Biochemist: The target is a nuclear transport factor 2 family protein from Sneathiella. What is its binding site like?

Structural biologist: It combines helices, strands and loops, with many aromatic and aliphatic side chains and some charged ones. Nothing here rests on binding measurements; structures and outcomes alike are predictions.

Biochemist: The target sequence is: MKATPSEETCKQYISFFENLSPETVSDLDQLTTENLYFEDPFNRLQSRSKVIELFSTMFDHLEKPKFSVNTVFWDDEKQSAVLKWEFDATSKKLGAVHIRGVSELLFNENGLIHTHVDYWDSSLYFFEKIPVLGTLIRWIKRPLRLS

The starting design, a three-helix minibinder, is: DSELEEFLEEVAENPEEAAELIFQLDMMIDAVKLNADDFSEDEFRETISDLEEIKKEFLKMYEESR

Predicted complex (target, then binder):
């Protein structure tokens, strides 16, 4: 069975994340649109270059970050994929970090990823209630805007 | 804030939770820095300062709980 452009990009994206390193982060350019929308519990970015910068900063705090994609769910009608993954790393300050999550990916007609939304368990629900962090919380939860 | 302090103390008792919390605080700090233009200068400095203070207070609690 022949892979579609979106299926081929998804396979390469999984490989990109499973082999993430400081030297390969810019390979995101090959798989995504320039105005890539990226969202996770703390970030809402509408720029591939900012997403590359975000991924690069991970190495400032973590050693040996490793994504393992365990399951891929594909939706032909919506041109989307959902990845179930685990993330393991070592905090430079404290030790082992382990996170489980899900990524929603949306592809354009050429097979490039234009939307990547990460869902993983965070302490955001607690931080929402801390008055001193009000400005940060409002910023994290800002509505998506089209420029 | 006593609710914040109670939360941090609870997390400090578990090394895995502590590592995850520091990771999350670092991610929040990095997100603010990456998007500095979304903040006024005063908002930016206050937000970074508050996050760094929380992180510093937590690390102190973590070391004391060992």
């Amino acid at each position: 069975m022949k892979a579609t452009p979106s299926e081929e990009t998804c396979k390469q994206y999984i490989s990109f994340f499973e082999n993430l390193s400081p030297e390969t982060v810019s390979d995101l350019d090959q798989l995504t649109t320039e105005n890539l929308y990226f969202e996770d519990p703390f970030n809402r970015l509408q720029s591939r270059s900012k997403v590359i910068e975000l991924f690069s900063t991970m190495f400032d705090h973590l050693e040996k970050p490793k994504f393992s994609v365990n399951t891929v769910f594909w939706d032909d009608e919506k041109q989307s994929a959902v990845l179930k993954w685990e993330f393991d790393a070592t905090s430079k300050k404290l030790g082992a970090v382990h996170i489980r999550g899900v990524s929603e990916l949306l592809f354009n007609e050429n097979g490039l990823i234009h939307t990547h939304v990460d869902y993983w368990d965070s302490s955001l629900y607690f931080f929402e209630k801390i008055p001193v962090l009000g400005t940060l919380i409002r910023w994290i939860k800002r509505p998506l805007r089209l420029s | 804030d006593s609710e914040l302090e109670e939360f941090l103390e609870e997390v400090a008792e578990n090394p895995e939770e502590a590592a995850e919390l520091i990771f999350q605080l670092d991610m929040m700090i990095d997100a603010v820095k990456l998007n500095a233009d979304d903040f006024s200068e005063d908002e930016f400095r206050e937000t970074i300062s508050d996050l760094e203070e929380i992180k510093k207070e937590f690390l102190k609690m973590y070391e004391e709980s060992r």

All mutations are in the binder. Loop asparagine 35 rests against target Trp139. Could asparagine 35 to isoleucine boost affinity?

Structural biologist: No, predicted binding falls sharply, and no reliable pose emerges. A branched, nonpolar side chain may suit this loop poorly.

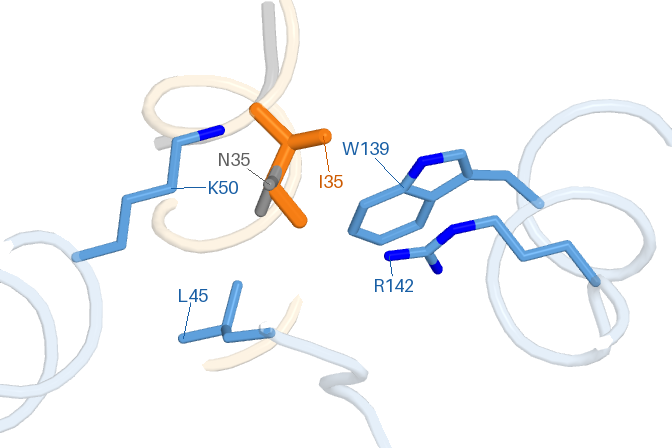
Asparagine 35 to isoleucine on the earlier pose, near target Lys50 and Trp139, with the old side chain gray, the new orange and target residues blue. In every panel, a dashed line is a polar contact in that particular model; only those that persist from model to model count as bonds in the text.

Biochemist: Phenylalanine 7 in helix 1 touches target Phe126, and aspartate 26 in helix 2 touches target His61. What do phenylalanine 7 to isoleucine and aspartate 26 to isoleucine do together?

Structural biologist: Nothing notable; predicted binding holds steady, so the starting design stays. Both isoleucines keep those partners, suggesting that neither the ring nor the charge is essential.

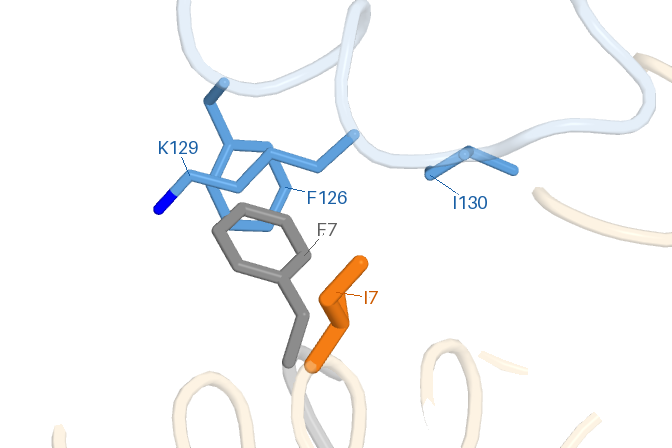
Phenylalanine 7 to isoleucine, with the old binder laid onto the new pose, near target Phe126, Lys129 and Ile130.

Biochemist: Aspartate 30 in helix 2 hydrogen-bonds to target His61, while lysine 55 in helix 3 lies near the like-charged target Lys93. Are aspartate 30 to serine and lysine 55 to arginine a help or a hindrance?

Structural biologist: A major hindrance in the prediction, leaving the pose uncertain. Serine may be too short for that bond, and arginine keeps the positive charge, but their effects cannot be separated.

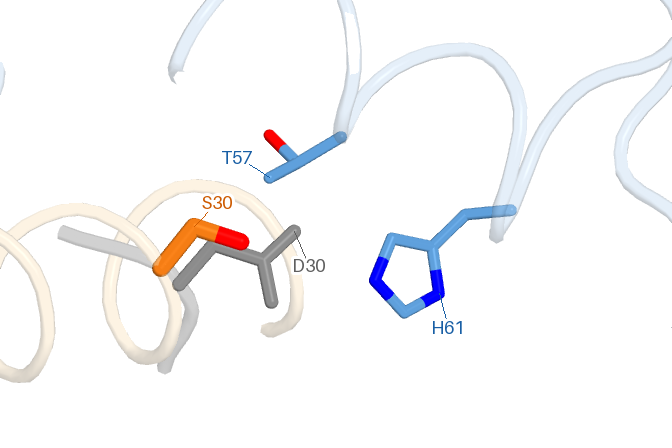
Aspartate 30 to serine, near target Thr57 and His61.

Biochemist: Tyrosine 62 in helix 3 lies against target Leu94. Does tyrosine 62 to lysine weaken binding?

Structural biologist: Yes, it is predicted to. Lysine finds no lasting partner, and the ring was probably a better cover for that nonpolar leucine.

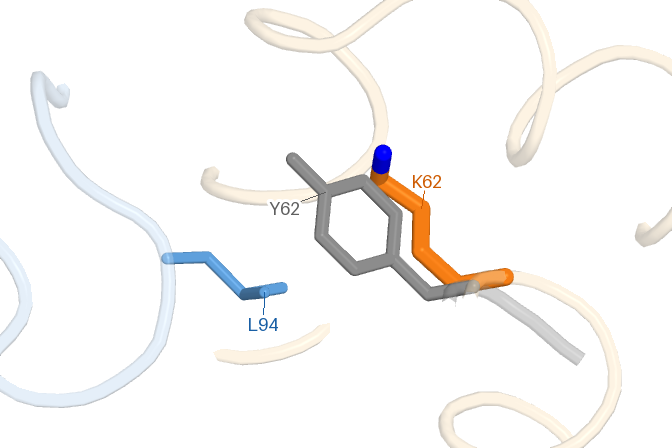
Tyrosine 62 to lysine, near target Leu94.

Biochemist: Alanine 31 in helix 2 meets target Trp139. In the model, does alanine 31 to tyrosine tighten or loosen the complex?

Structural biologist: It loosens the modelled complex greatly, with no dependable pose. There may be too little room for a ring where a methyl group sat.

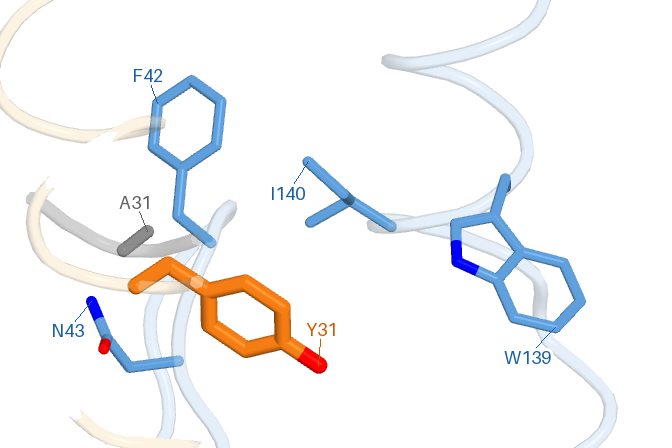
Alanine 31 to tyrosine, near target Phe42, Trp139 and Ile140.

Biochemist: Alanine 18 in helix 2 grazes target Leu94, and glutamate 43 in helix 3 contacts target Thr135. Could alanine 18 to leucine with glutamate 43 to arginine boost binding?

Structural biologist: No, predicted binding drops and the placement becomes uncertain. Either the added bulk or the reversed charge could be responsible.

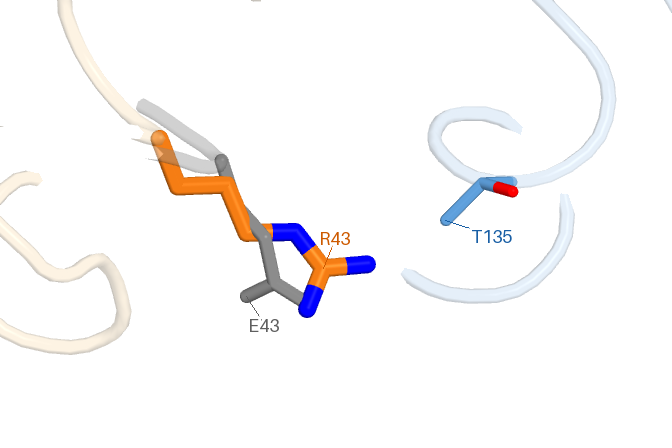
Glutamate 43 to arginine, near target Thr135.

Biochemist: Leucine 25 in helix 2 sits against target Phe127. What does leucine 25 to tyrosine do?

Structural biologist: It greatly weakens predicted binding, and no convincing pose remains. This nonpolar spot may depend on leucine's particular shape.

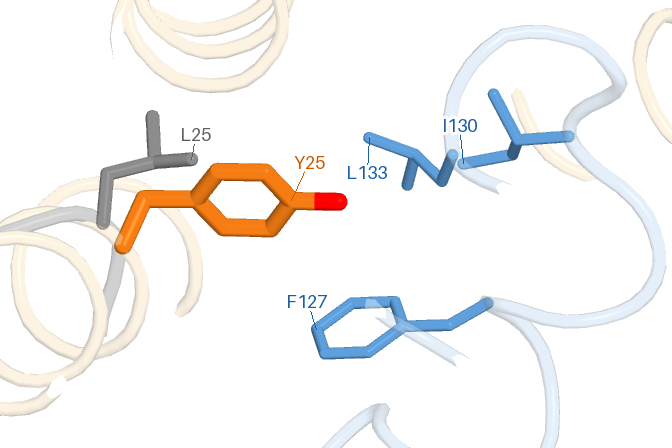
Leucine 25 to tyrosine, near target Phe127, Ile130 and Leu133.

Biochemist: Back to aspartate 30 and its hydrogen bond with target His61. What is your verdict on aspartate 30 to tryptophan?

Structural biologist: A severe hindrance to predicted binding, without a trustworthy pose. Tryptophan, like serine, removes the carboxylate that probably suits this histidine, and its bulk may add crowding.

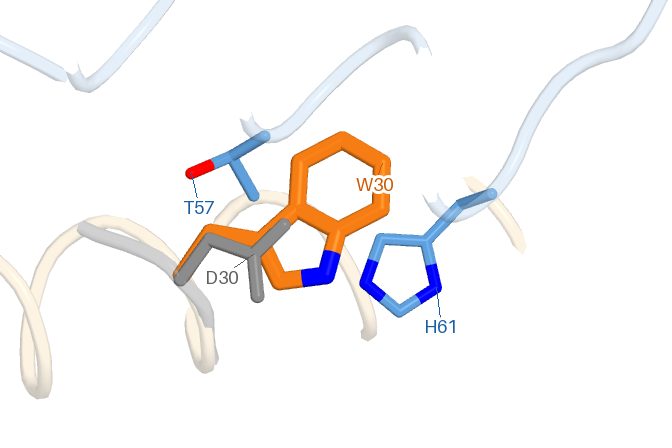
Aspartate 30 to tryptophan, near target Thr57 and His61.

Biochemist: Loop aspartate 37 has no consistent target contact. Does aspartate 37 to glutamate weaken binding?

Structural biologist: No, it strengthens predicted binding, and this variant becomes the best design so far. Glutamate forms a salt bridge with target Lys50, probably because the extra methylene brings its charge within reach. Binder Asp38 also pairs with target Arg142.

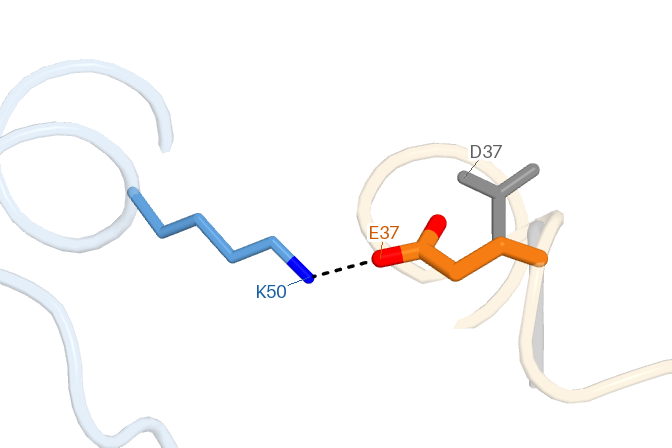
Aspartate 37 to glutamate, near target Lys50.

Biochemist: Phenylalanine 7 contacts target Phe126, and leucine 59 in helix 3 contacts target Leu94. Do phenylalanine 7 to glutamine and leucine 59 to isoleucine tighten or loosen the complex?

Structural biologist: Neither; computed binding is about the same, and they are not kept. Glutamine only brushes target Phe126 and Lys129, while isoleucine shifts to target Lys93. Binder Leu8 and Leu21 now reach target Phe126, perhaps compensating for the missing ring.

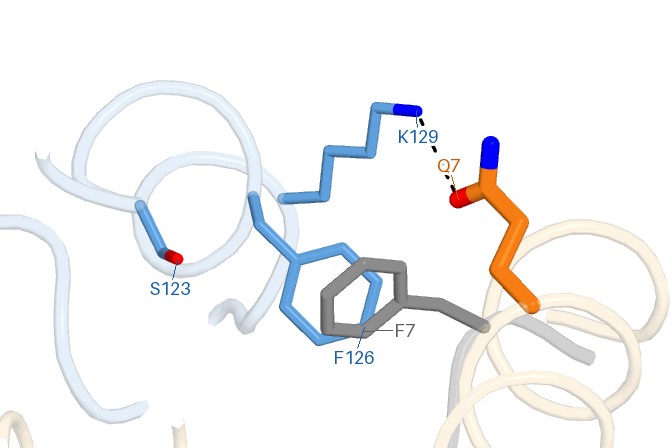
Phenylalanine 7 to glutamine, near target Ser123, Phe126 and Lys129.

Biochemist: In helix 2, glutamate 16 skims target Ala96 and His98, and methionine 28 nestles among target Phe42, Phe127 and Leu136. Could glutamate 16 to lysine with methionine 28 to glutamine boost binding?

Structural biologist: No, predicted binding is far weaker and the pose unresolved. A polar amide probably suits that greasy cluster badly, though the charge reversal may contribute.

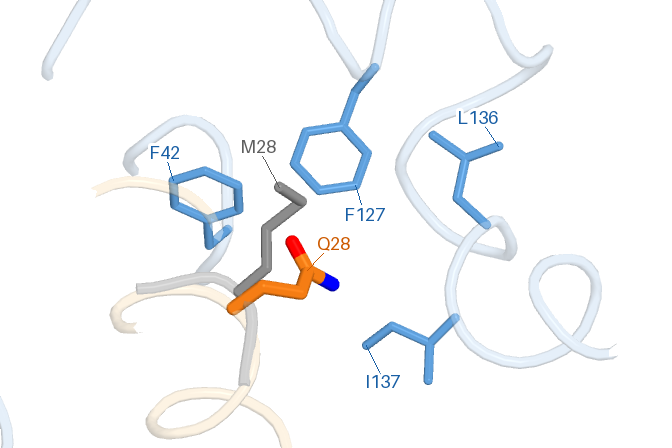
Methionine 28 to glutamine, near target Phe42, Phe127 and Leu136.

Biochemist: Glutamate 20 in helix 2 lightly touches target Val97 and His98, and methionine 28 has those three nonpolar partners. What do glutamate 20 to asparagine and methionine 28 to alanine do?

Structural biologist: They weaken predicted binding. Asparagine hydrogen-bonds to the backbone of target His98, but alanine reaches only target Phe42. The lost packing plausibly outweighs the new bond.

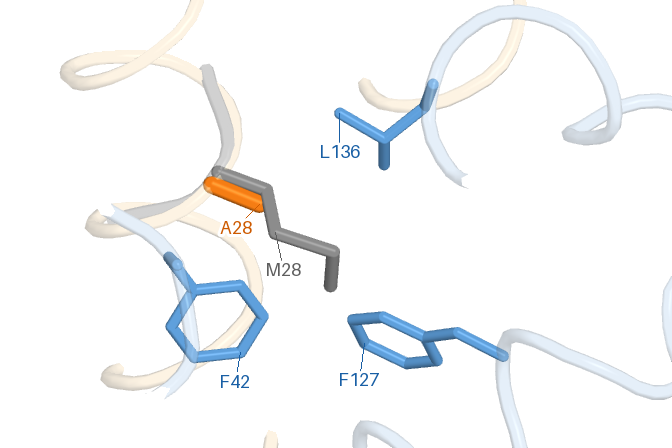
Methionine 28 to alanine, near target Phe42, Phe127 and Leu136.

Biochemist: Is glutamate 16 to leucine, at that faint contact with target Ala96 and His98, a help or a hindrance?

Structural biologist: A hindrance, the prediction says. Leucine settles against target Ala96, and binder Glu3 gains a salt bridge to target Lys129, so the contacts do not explain the decline.

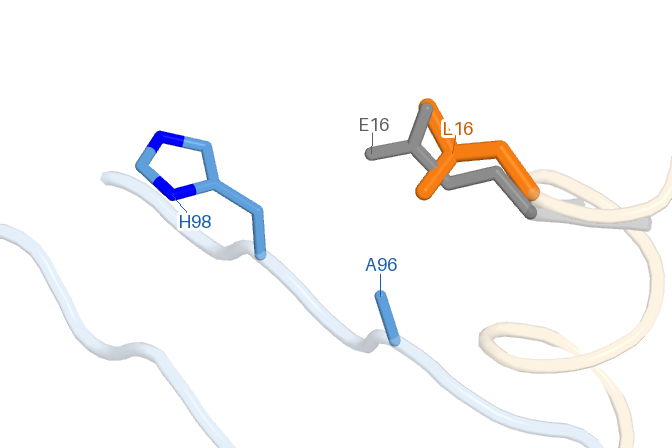
Glutamate 16 to leucine, near target Ala96 and His98.

Biochemist: Leucine 34 in helix 2 touches target Leu45, Lys50, Glu53 and Leu54. Does leucine 34 to valine weaken binding when paired with glutamate 20 to asparagine, beside target Val97 and His98?

Structural biologist: No, predicted binding strengthens, and both join Glu37 in the best design so far. Valine keeps the same partners, asparagine touches the target only lightly, and binder Met28 gains target Ile140. The smaller residues may let the helix seat better, but neither earns the credit alone.

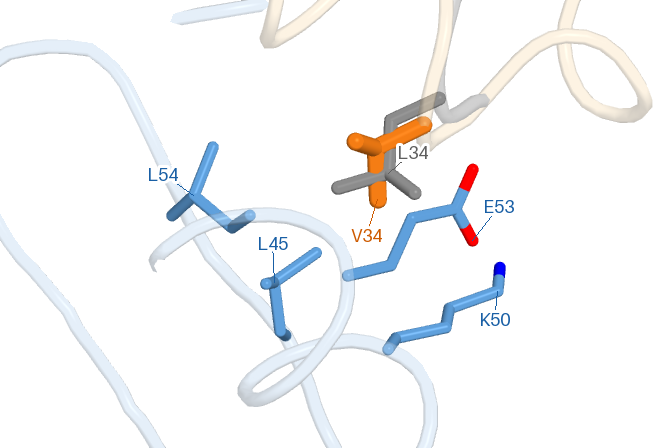
Leucine 34 to valine, near target Leu45, Lys50, Glu53 and Leu54.

Biochemist: Leucine 25 contacts target Phe127, and aspartate 26 contacts target His61. Do leucine 25 to isoleucine and aspartate 26 to serine tighten or loosen the complex?

Structural biologist: They loosen the modelled complex considerably. Both keep their partners, though binder Ala31 loses target Trp139. Isoleucine's branch near the backbone might disturb the helix, but serine could also be responsible.

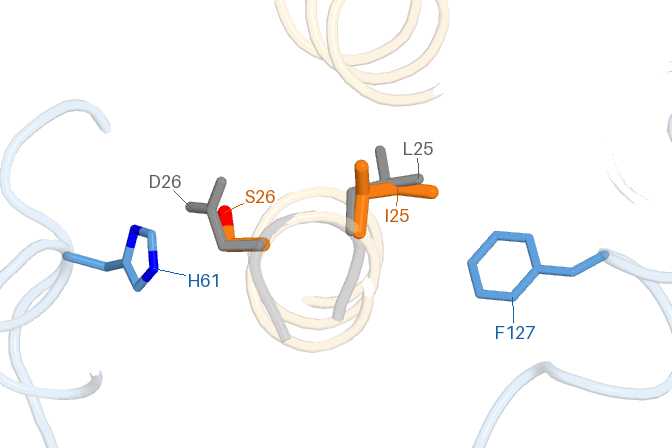
Leucine 25 to isoleucine and aspartate 26 to serine, near target Phe127 and His61.

Biochemist: Methionine 27 in helix 2 rests on target Phe42 and Trp120, and asparagine 35 on target Trp139. Could methionine 27 to glutamate with asparagine 35 to methionine boost binding?

Structural biologist: No, predicted binding falls steeply, with no credible pose. Burying a charge against aromatic rings is probably costly, and position 35 again loses its polar amide; either could matter.

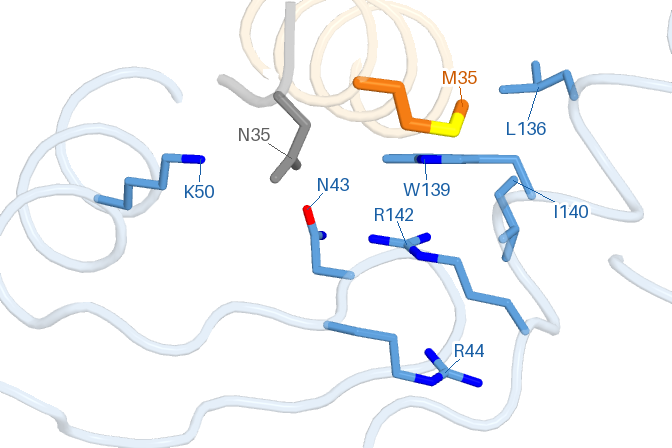
Asparagine 35 to methionine on the earlier pose, near target Lys50, Trp139 and Arg142.

Biochemist: Glutamine 24 in helix 2 hydrogen-bonds to target Ser123 amid target Phe42, Trp120 and Phe127. Methionine 28 touches target Phe42, Phe127, Leu136 and Ile140. What do glutamine 24 to methionine and methionine 28 to phenylalanine do?

Structural biologist: They weaken predicted binding greatly. The pose shifts, the hydrogen bonds vanish, and both residues meet target Phe126 while losing target Phe127. Extra hydrophobic bulk apparently cannot replace a polar anchor and a flexible fit.

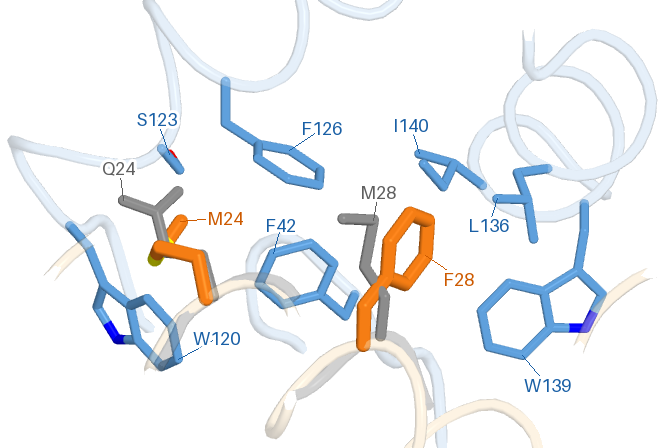
Glutamine 24 to methionine and methionine 28 to phenylalanine, near target Phe42, Trp120, Ser123 and Phe126.

Biochemist: Leucine 4 in helix 1 touches target Ile130, and phenylalanine 23 in helix 2 touches target Leu62, Phe87, Val97 and Ile99. What is your verdict on leucine 4 to isoleucine with phenylalanine 23 to leucine?

Structural biologist: A help to predicted binding, and both enter the best design so far. Isoleucine adds target Phe126, leucine keeps only target Leu62, and binder Asp30 regains packing against target His61. Fit may matter more than the number of partners, though the mutations' shares are unknown.

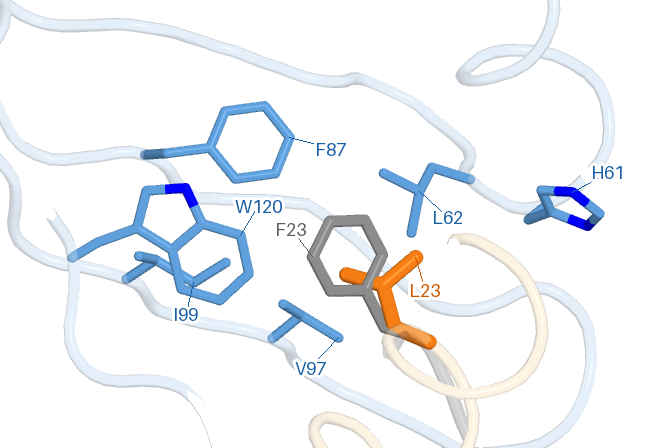
Phenylalanine 23 to leucine, near target Leu62, Phe87, Val97 and Ile99.

Biochemist: Leucine 25 lies on target Phe127, while lysine 33 in helix 2 has no regular target partner. Do leucine 25 to valine and lysine 33 to asparagine weaken binding?

Structural biologist: Yes, greatly, in the prediction. Valine still meets target Phe127 and asparagine grazes target Glu53, but binder Ile4 loses target Phe126 and Ile130, and binder Gln24 loses target Trp120. Every replacement of Leu25 fares badly, suggesting its shape matters, although only tyrosine appears alone.

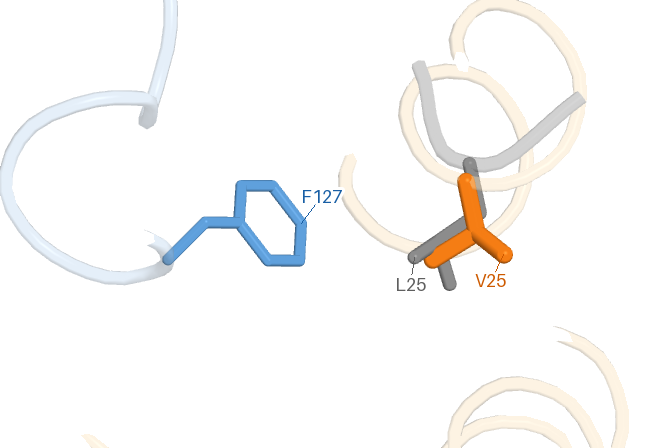
Leucine 25 to valine, near target Phe127.

Biochemist: Which design is best overall?

Structural biologist: The one carrying Ile4, Asn20, Leu23, Val34 and Glu37, predicted to bind far better than the start. Its sequence is: DSEIEEFLEEVAENPEEAANLILQLDMMIDAVKVNAEDFSEDEFRETISDLEEIKKEFLKMYEESR

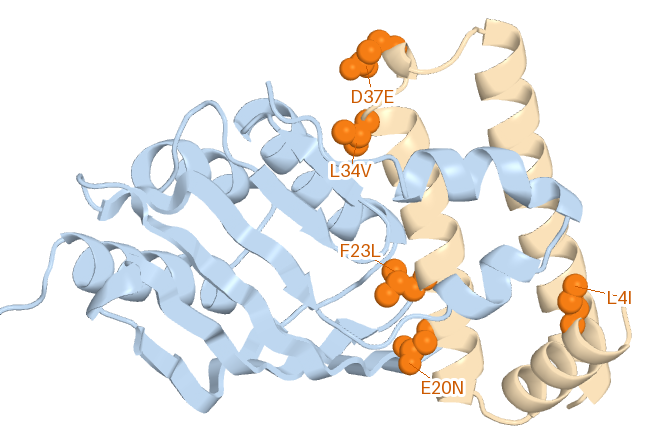
The final complex, with the target pale blue, the binder pale orange and side chains that differ from the start as orange spheres.

Biochemist: So what does this target want from a binder?

Structural biologist: The predictions favor a closely fitted, largely nonpolar face on helix 2: Leu25 against target Phe127, flexible Met27 and Met28 around target Phe42, and small Ala31 against target Trp139. Binder Tyr62 covers target Leu94. Leu23 and Val34 show that smaller side chains can serve, and position 7 appears tolerant.

They also favor well-placed polar groups: binder Gln24 at the backbone of target Ser123, Asp30 at target Thr57 and His61, and Asn35 and the longer acid Glu37 at target Lys50.

They argue against large rings at binder positions 25, 30 and 31, nonpolar replacements at 16 and 35, and lysine at 62. Less certainly, since those mutations come in pairs, they discourage polar side chains at 27 and 28, shrinking 28, and branching near the backbone at 25.